# Nanobody recognition of ribosomal protein uS10: mutations across the interface

The target is the bacterial small ribosomal subunit protein uS10.

Target, uS10: MSQKIRIKLKSYDHMLLDKSAEKIVKAVKATGAMVCGPIPLPTHKRIFTVNRSTFVNKKSREQFELSSYKRLIDIYNASKQTVDALTKLEVSSGVEINVKL

Starting nanobody, numbered sequentially along the chain: QVQLQESGGGLVQAGGSLRLSCAASGSSVRGAPMGWYRQAPGKQRELVAVIISRRTNYADSVKGRFTISRDNAKNTVYLQMDSLRPEDTAVYYCNALSLSFDDLQYWGQGTQVTVSS

A model of the two together, with the target as the first chain:
């Protein structure tokens, strides 16, 4: 019996996100399942503007950029061992995971 | 649900120091970007500082005087405010951006900081 599992990951830290995605891929491959991804999904960018910025002659206005990064992992031919491995896997704080069976 | 609780505000003389705390509850804000905003009477709310993972950003008006930091184990963010000036007087609000895929943000109730001359 084969099973498809879809995992979405989100973080505001792309390095943490990619490390978490790598952990999942390695754990899943160790159980013999087929993996597609991690596939980057569109980045959502937020820009924060500092109210009443002070300008000195030609200096531009300062802004803070914040991006949320997302990855998609599709798992094919998942076994019971694959599901067990995923449930035992610990992902660091700062990464949100959504699993669809 | 998600709750942000600020503390540490109060009355302090110019040149003094205060440390604000914001404790976040809820799994969707564990490790999320967090920051501090302030609103003085008759003014718009402005960004003071933000921390994303280990990266920090500050408004120009507070650089070198304020420091944002995070205790990940407690999911608590701090704002150390040194060399305070009367113009720092405001209500300080904690903000967090949800990690959930809804991209919501949350605000605390605010804590008053008053700097006397």
């Amino acid at each position: 019996m084969s099973q498809k599992i879809r995992i979405k990951l989100k973080s505001y830290d792309h390095m943490l996100l990619d490390k978490s995605a790598e952990k999942i891929v390695k754990a899943v491959k160790a159980t013999g399942a087929m993996v597609c991804g991690p596939i980057p999904l569109p980045t959502h960018k937020r820009i924060f503007t500092v109210n009443r910025s002070t300008f000195v002659n030609k200096k531009s206005r300062e802004q803070f950029e914040l991006s949320s990064y997302k990855r998609l992992i599709d798992i094919y031919n998942a076994s019971k061992q694959t599901v067990d491995a995923l449930t035992k896997l610990e992902v660091s704080s700062g990464v949100e995971i959504n699993v669809k069976l | 649900q998600v709750q942000l609780q600020e503390s540490g505000g109060g009355l302090v003389q110019a040149g003094g120091s205060l440390r604000l705390s914001c404790a976040a509850s809820g799994s969707s804000v564990r490790g999320a970007p967090m920051g501090w905003y302030r609103q003085a009477p008759g003014k718009q709310r402005e960004l003071v500082a933000v921390i994303i993972s280990r990266r920090t950003n500050y408004a120009d008006s507070v650089k070198g005087r304020f420091t944002i930091s995070r205790d990940n184990a407690k999911n608590t963010v701090y704002l150390q405010m040194d060399s305070l000036r009367p113009e720092d007087t405001a209500v300080y609000y904690c903000n967090a951006l949800s990690l959930s895929f809804d991209d919501l943000q949350y605000w605390g109730q605010g804590t008053q900081v008053t700097v006397s001359s």

The structures and binding effects described here are all model predictions, not measurements, and experiments might show something different.

## CDR3 along the Lys10 strand

The first mutant combines Arg30Phe in CDR1 with Ser98Leu and Phe101Tyr in CDR3. It is predicted to bind worse than the parent sequence, which stays in place. In the parent, the backbone of Arg30 hydrogen-bonds to the backbone of target Gly94, the backbone of Ser98 bonds to target Lys10 and Tyr12, and the Phe101 ring lies against a strand surface that includes Lys8, Leu9, Lys10 and Asn98. The model finds no dependable placement for the mutant, so its new contacts are unknown. One possible factor is the polar hydroxyl that tyrosine adds to a greasy contact.

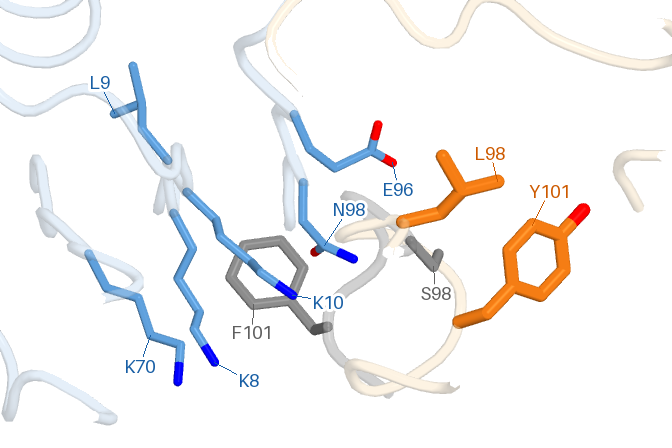
Close-up of Phe101Tyr and Ser98Leu laid onto the earlier design's pose, with the old side chains gray, the new ones orange, and target residues including Lys8, Lys10, Glu96 and Asn98 blue. Throughout, dashed lines are the polar contacts of just the one model drawn; the discussion ignores those that don't recur across predictions.

The next mutant carries Ser98Gly and Asp103Gly. It scores below the parent sequence, which is kept. Asp103 forms a salt bridge with target Lys10, and its backbone bonds to target Arg46. Glycine has no side chain, so the salt bridge cannot survive, and this probably contributes to the loss. What Ser98Gly adds cannot be separated out.

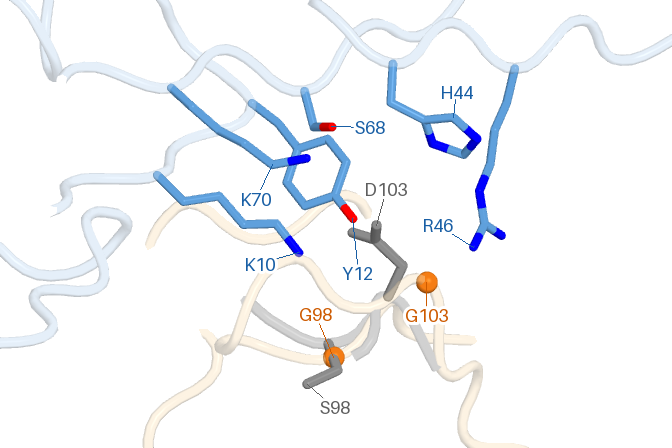
Close-up of Asp103Gly and Ser98Gly laid onto the earlier design's pose, near target Lys10, Tyr12, Arg46 and Lys70.

Asn57Ser, Ser98Asp and Leu99Ile come together in the following mutant. It underperforms the parent sequence in silico and is set aside. Asn57, in CDR2, touches target Phe64. Leu99 reaches target Tyr12 and Gly94 while its backbone bonds to Lys10. Serine is smaller than asparagine and may cover Phe64 less well. The predicted pose is too uncertain to show which change matters most.

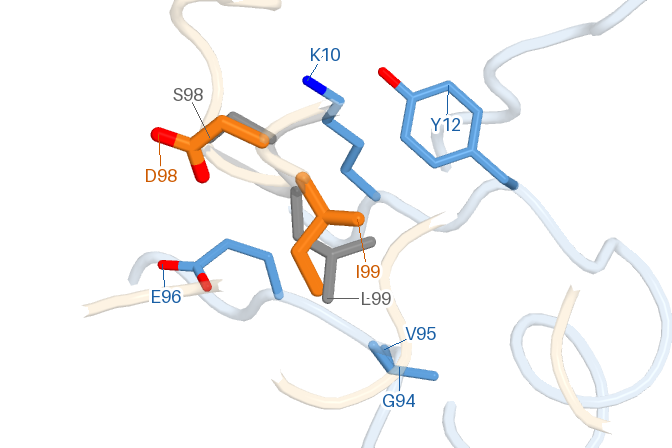
Close-up of Leu99Ile and Ser98Asp, with target Lys10, Tyr12, Gly94 and Glu96.

## The aromatic at position 101 and its neighbors

Gly31Phe and Phe101Trp are paired next. This mutant is expected to reduce affinity, and the parent sequence remains the reference. Gly31 only grazes target Gly94, whereas Phe101 makes one of the broadest contacts in the interface. Tryptophan keeps the aromatic character but is bulkier, so a poorer fit at position 101 is a plausible cause. The bulk added at position 31 is another.

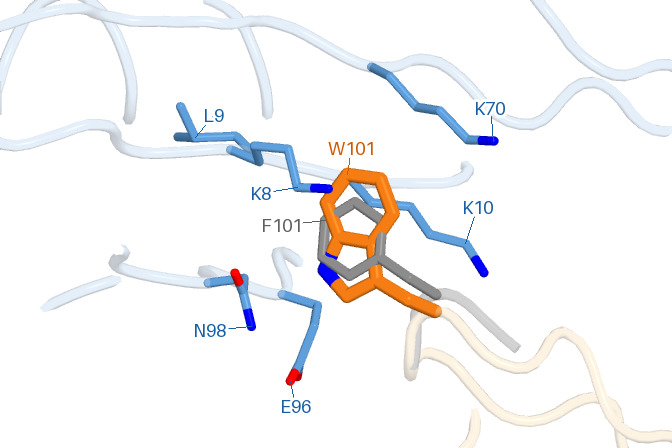
Close-up of Phe101Trp, with target Lys8, Leu9, Lys10, Glu96 and Asn98.

Another mutant brings Leu97Tyr, Phe101Leu and Asp103Pro into CDR3. It is predicted to bind more weakly than the parent sequence, which is retained. The parent's Leu97 sits against target Tyr12 and Leu66, a largely hydrophobic spot. Three contact residues change at once, and no reliable arrangement emerges to divide the blame. The clearest deficit is at position 103, where proline cannot replace aspartate's charge opposite Lys10.

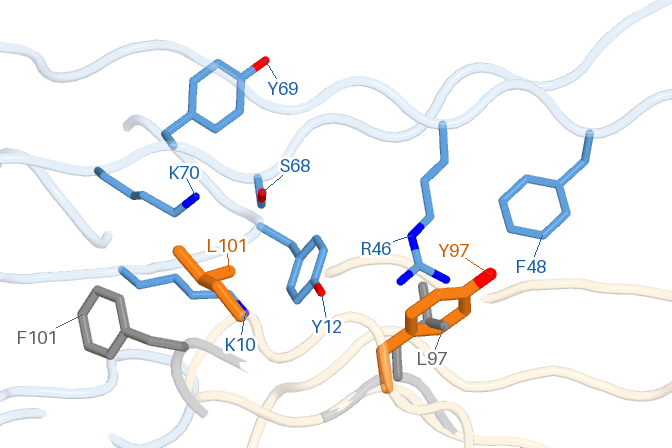
Close-up of Phe101Leu and Leu97Tyr laid onto the earlier design's pose, with target Tyr12, Arg46, Phe48 and Lys70.

Arg55Gly, Phe101Tyr and Asp103Gln make up the mutant that follows. It scores below the parent sequence and is not carried forward. Arg55 has only a marginal contact with target Tyr12, so the larger parental contacts at stake are those of Phe101 and Asp103. Glutamine is polar but neutral. It can hydrogen-bond, yet it cannot form a salt bridge with Lys10, which may explain part of the drop.

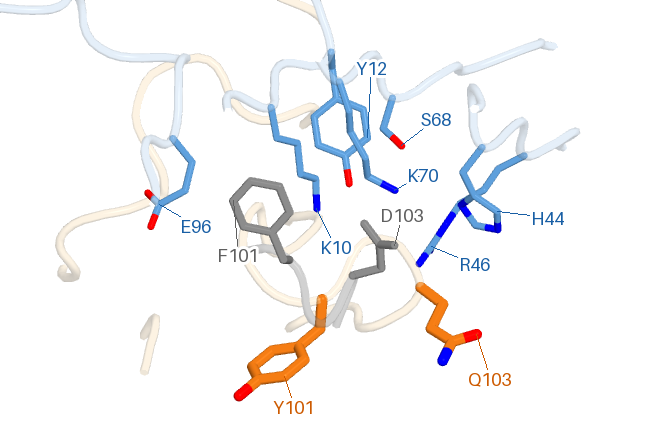
Close-up of Phe101Tyr and Asp103Gln laid onto the earlier design's pose, with target Lys10, His44, Arg46 and Glu96.

## The edges of the CDR loops

Tyr58Leu in CDR2 and Ser100Arg in CDR3 form a double mutant. It is predicted to bind worse, so the parent sequence stands. Tyr58 has no lasting contact with the target, while the backbone of Ser100 bonds to Lys10. Arginine introduces a large positive charge close to that lysine, and repulsion is a reasonable suspicion, although target Glu96 is also nearby. The contacts do not settle the matter.

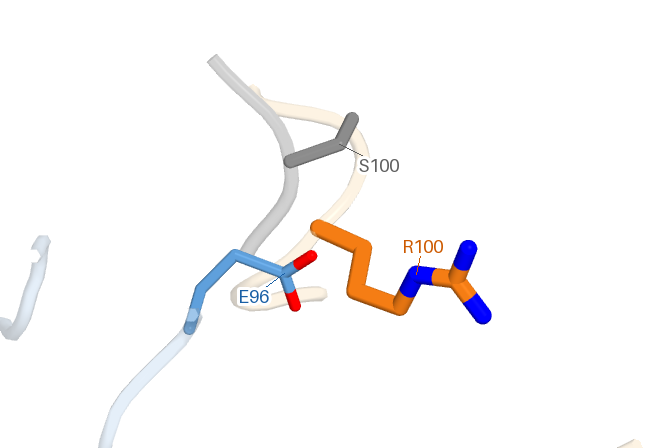
Close-up of Ser100Arg, with target Glu96.

Arg30Gln and Asp103Tyr are tested together. The pair underperforms the parent sequence in silico and is dropped. Arg30 holds Gly94 through its backbone, so the contacts give no direct reason for its side chain to matter. Tyrosine at 103 offers an aromatic ring but no negative charge for Lys10, and that is the likelier weakness.

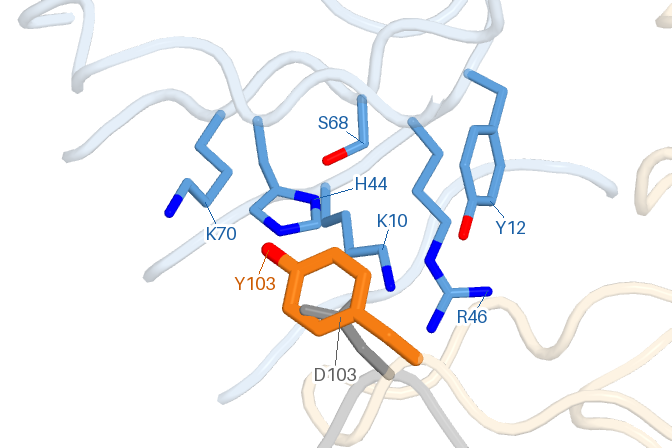
Close-up of Asp103Tyr, with target Lys10, Tyr12, Arg46 and Lys70.

Gly31Tyr, Ser100Gly and Phe101Tyr are combined in the next mutant. It is expected to reduce affinity, leaving the parent sequence unchanged. Glycine at 100 could in principle keep the backbone bond to Lys10, but it also makes the loop more flexible, which may loosen the neighboring aromatic contact. The model does not commit to a binding arrangement that would test this.

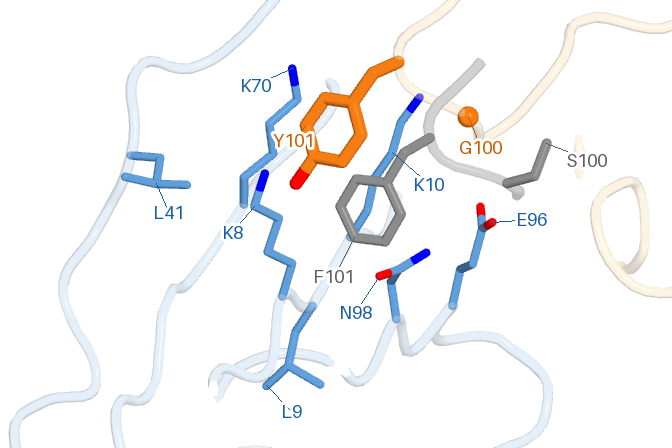
Close-up of Phe101Tyr and Ser100Gly, with target Lys8, Lys10, Leu41, Glu96 and Asn98.

Ser98Thr and Phe101Trp give a mutant that is predicted to bind more weakly than the parent sequence, which again stays. Threonine keeps serine's hydroxyl and adds only a methyl group, a mild change beside a backbone bond to Lys10 and Tyr12. The larger tryptophan may fit the strand surface less well, but the two effects are not isolated.

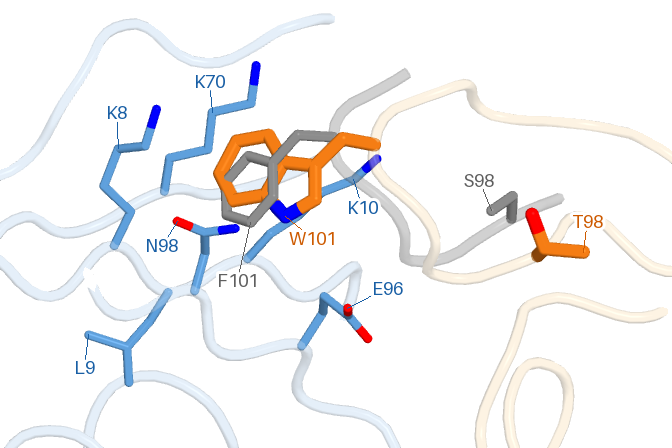
Close-up of Phe101Trp and Ser98Thr, with target Lys8, Leu9, Lys10, Glu96 and Asn98.

## Charge and polarity at positions 99 and 103

Arg30Lys, Leu99Asn and Asp103Glu are introduced together. This mutant is predicted to bind better than the parent sequence and becomes the new parent. Glu103 forms salt bridges with both target Lys10 and Arg46, hydrogen-bonds to His44 and Ser68, and keeps its backbone bond to Arg46. Its longer acidic side chain probably helps it engage both basic residues. There are costs: Asn99 keeps only its backbone bond to Lys10, Lys30 touches Ser93 and Gly94 lightly, and the Lys63 salt bridge with target Glu62 disappears. The gain belongs to the trio, not to any one mutation.

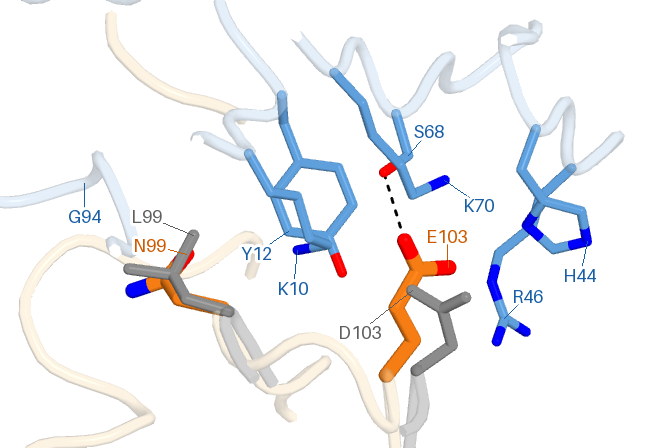
Close-up of Asp103Glu and Leu99Asn, with target Lys10, Tyr12, His44, Arg46 and Ser68.

On this new background, Pro33Ile, Leu97Glu and Asn99Leu are combined. The mutant scores far below the parent sequence and is rejected. Pro33 touches target Tyr12 and Leu66, and Leu97 now sits against Tyr12 and Arg46. Glutamate places a charge where a hydrophobic side chain had been, which may cost more than any attraction to Arg46 returns. With no trustworthy pose, the shares of the three mutations remain open.

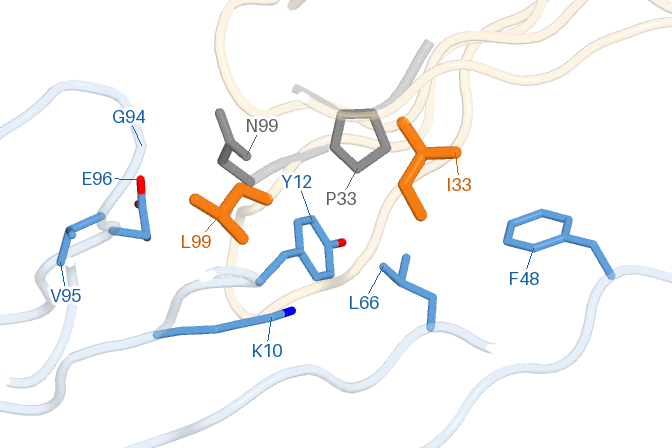
Close-up of Asn99Leu and Pro33Ile, with target Lys10, Tyr12, Leu66 and Gly94.

## The hydrophobic patch under CDR1 and CDR2

Pro33Ile returns, now with Asn57Pro. This mutant outperforms the parent sequence in silico and replaces it. Ile33 keeps the contacts with target Tyr12 and Leu66, and Pro57 still covers Phe64. Both new residues are nonpolar, which suits these hydrophobic neighbors. Elsewhere, Leu47 reaches Phe48 and Asn99 gains a hydrogen bond to Lys10 and contact with Tyr12, while Ser53 loses its bond to Asp13. The result also suggests that Pro33Ile alone was not what sank the previous mutant.

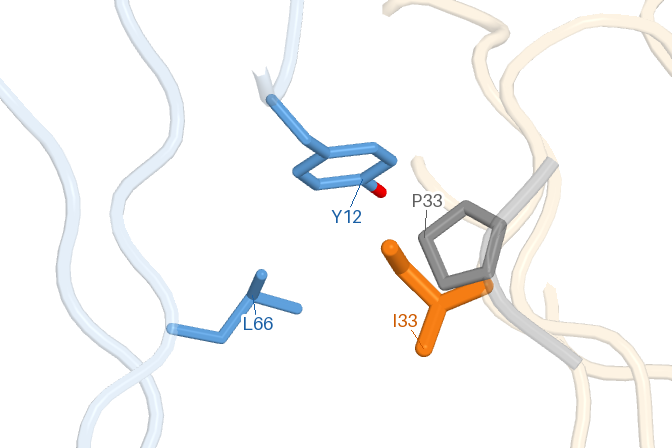
Close-up of Pro33Ile, with target Tyr12 and Leu66.

Ile33Leu, Leu97Tyr and Asn99Asp follow. The mutant is predicted to bind far worse, and the parent sequence is kept. Parental Asn99 is well anchored: its backbone and side chain both bond to Lys10, and its side chain also bonds to the backbone of Gly94. Aspartate is similar in size but charged, so it may not reproduce that whole set. Ile33Leu is a subtle change, and nothing in the contacts shows how much it contributes.

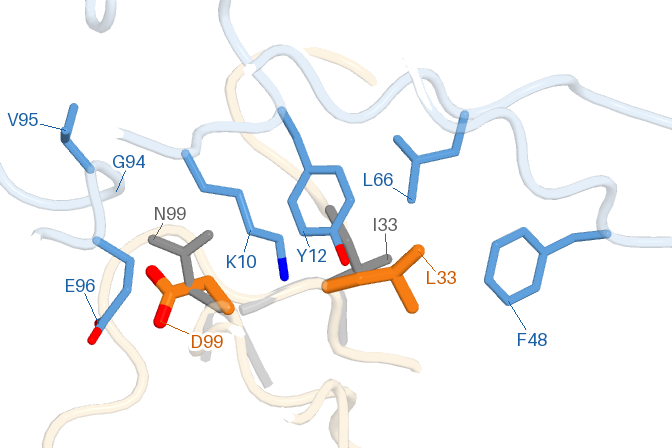
Close-up of Asn99Asp and Ile33Leu, with target Lys10, Tyr12, Leu66 and Gly94.

## From the CDR2 rim back to CDR3

Arg55Met, Ser98Phe and Phe101Trp are made together. Predicted binding is far weaker than for the parent sequence, which remains. Arg55 now lies against target Phe64, and the backbone of Ser98 bonds to Tyr12. Replacing small serine with phenylalanine adds considerable bulk to a tightly engaged loop, a likely source of strain. The modelled pose is too unsettled to confirm it.

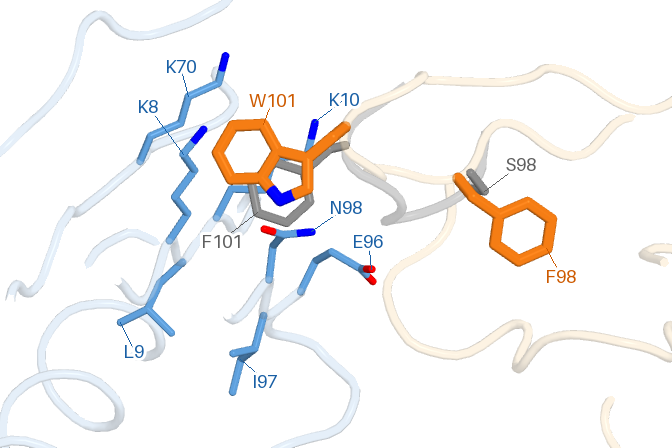
Close-up of Phe101Trp and Ser98Phe, with target Lys8, Lys10, Glu96, Ile97 and Asn98.

Lys30Leu, Leu97Phe and Glu103Asp complete the set. This mutant also scores far below the parent sequence, and here the contacts are visible. Leu30 loses the contact with Ser93. Phe97 leaves Tyr12 but reaches Arg46, Phe48 and Leu66. Asp103 pairs with Lys10 and Lys70 but gives up Arg46, plausibly because its side chain is shorter. Asn99 also loses a hydrogen bond to Lys10. New backbone bonds from Ser98 and Ser100 to Lys10 evidently do not compensate in the prediction.

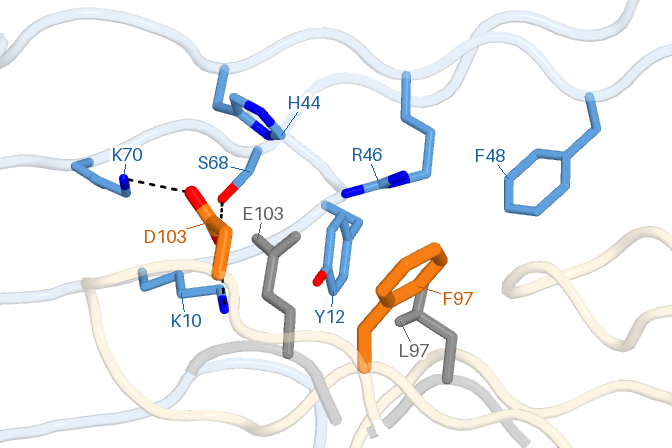
Close-up of Glu103Asp and Leu97Phe, with target Lys10, Arg46, Phe48, Ser68 and Lys70.

## The assembled interface

The best design overall is the parent sequence left standing after the last mutant. It carries Arg30Lys, Pro33Ile, Asn57Pro, Leu99Asn and Asp103Glu, and is predicted to bind far better than the starting nanobody, with moderate confidence in its interface.

Final nanobody: QVQLQESGGGLVQAGGSLRLSCAASGSSVKGAIMGWYRQAPGKQRELVAVIISRRTPYADSVKGRFTISRDNAKNTVYLQMDSLRPEDTAVYYCNALSNSFDELQYWGQGTQVTVSS

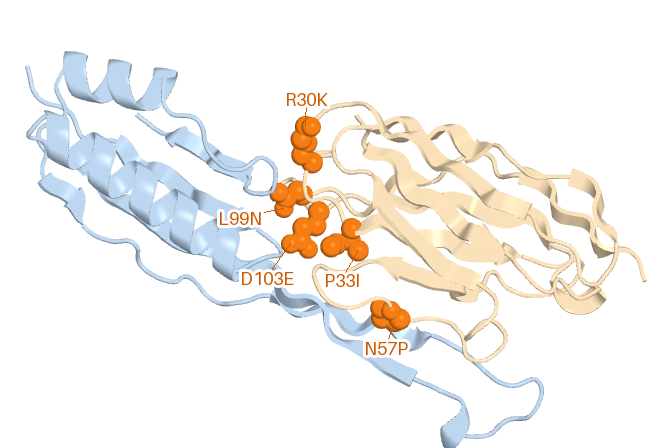
The whole final complex, with uS10 pale blue, the nanobody pale orange, and the side chains that differ from the start shown as orange spheres.

## What this target wants from a binder

The predictions favor an acidic residue at binder position 103, facing target Lys10 and Arg46. Glutamate appears in the better designs, while every mutant with a neutral residue there does worse. Aspartate serves the starting design but appears in a losing combination later.

At position 101, phenylalanine is the safest choice: tyrosine, tryptophan and leucine occur only in losing mutants, though never alone. The same caution applies to keeping leucine at 97 and small serine at 98 and 100. Asparagine at 99 is favored for its polar contacts with Lys10 and Gly94.

Nonpolar residues suit positions 33 and 57, against Tyr12, Leu66 and Phe64, with isoleucine and proline the favored pair. At position 30, a basic residue is present in every leading design, but its separate value is unproven.

The predictions advise against removing the negative charge at 103, placing one at 97, or adding bulk at 31 or 98. Because all these mutations were tested in combination, each lesson is a guide for single-mutation tests rather than a settled rule.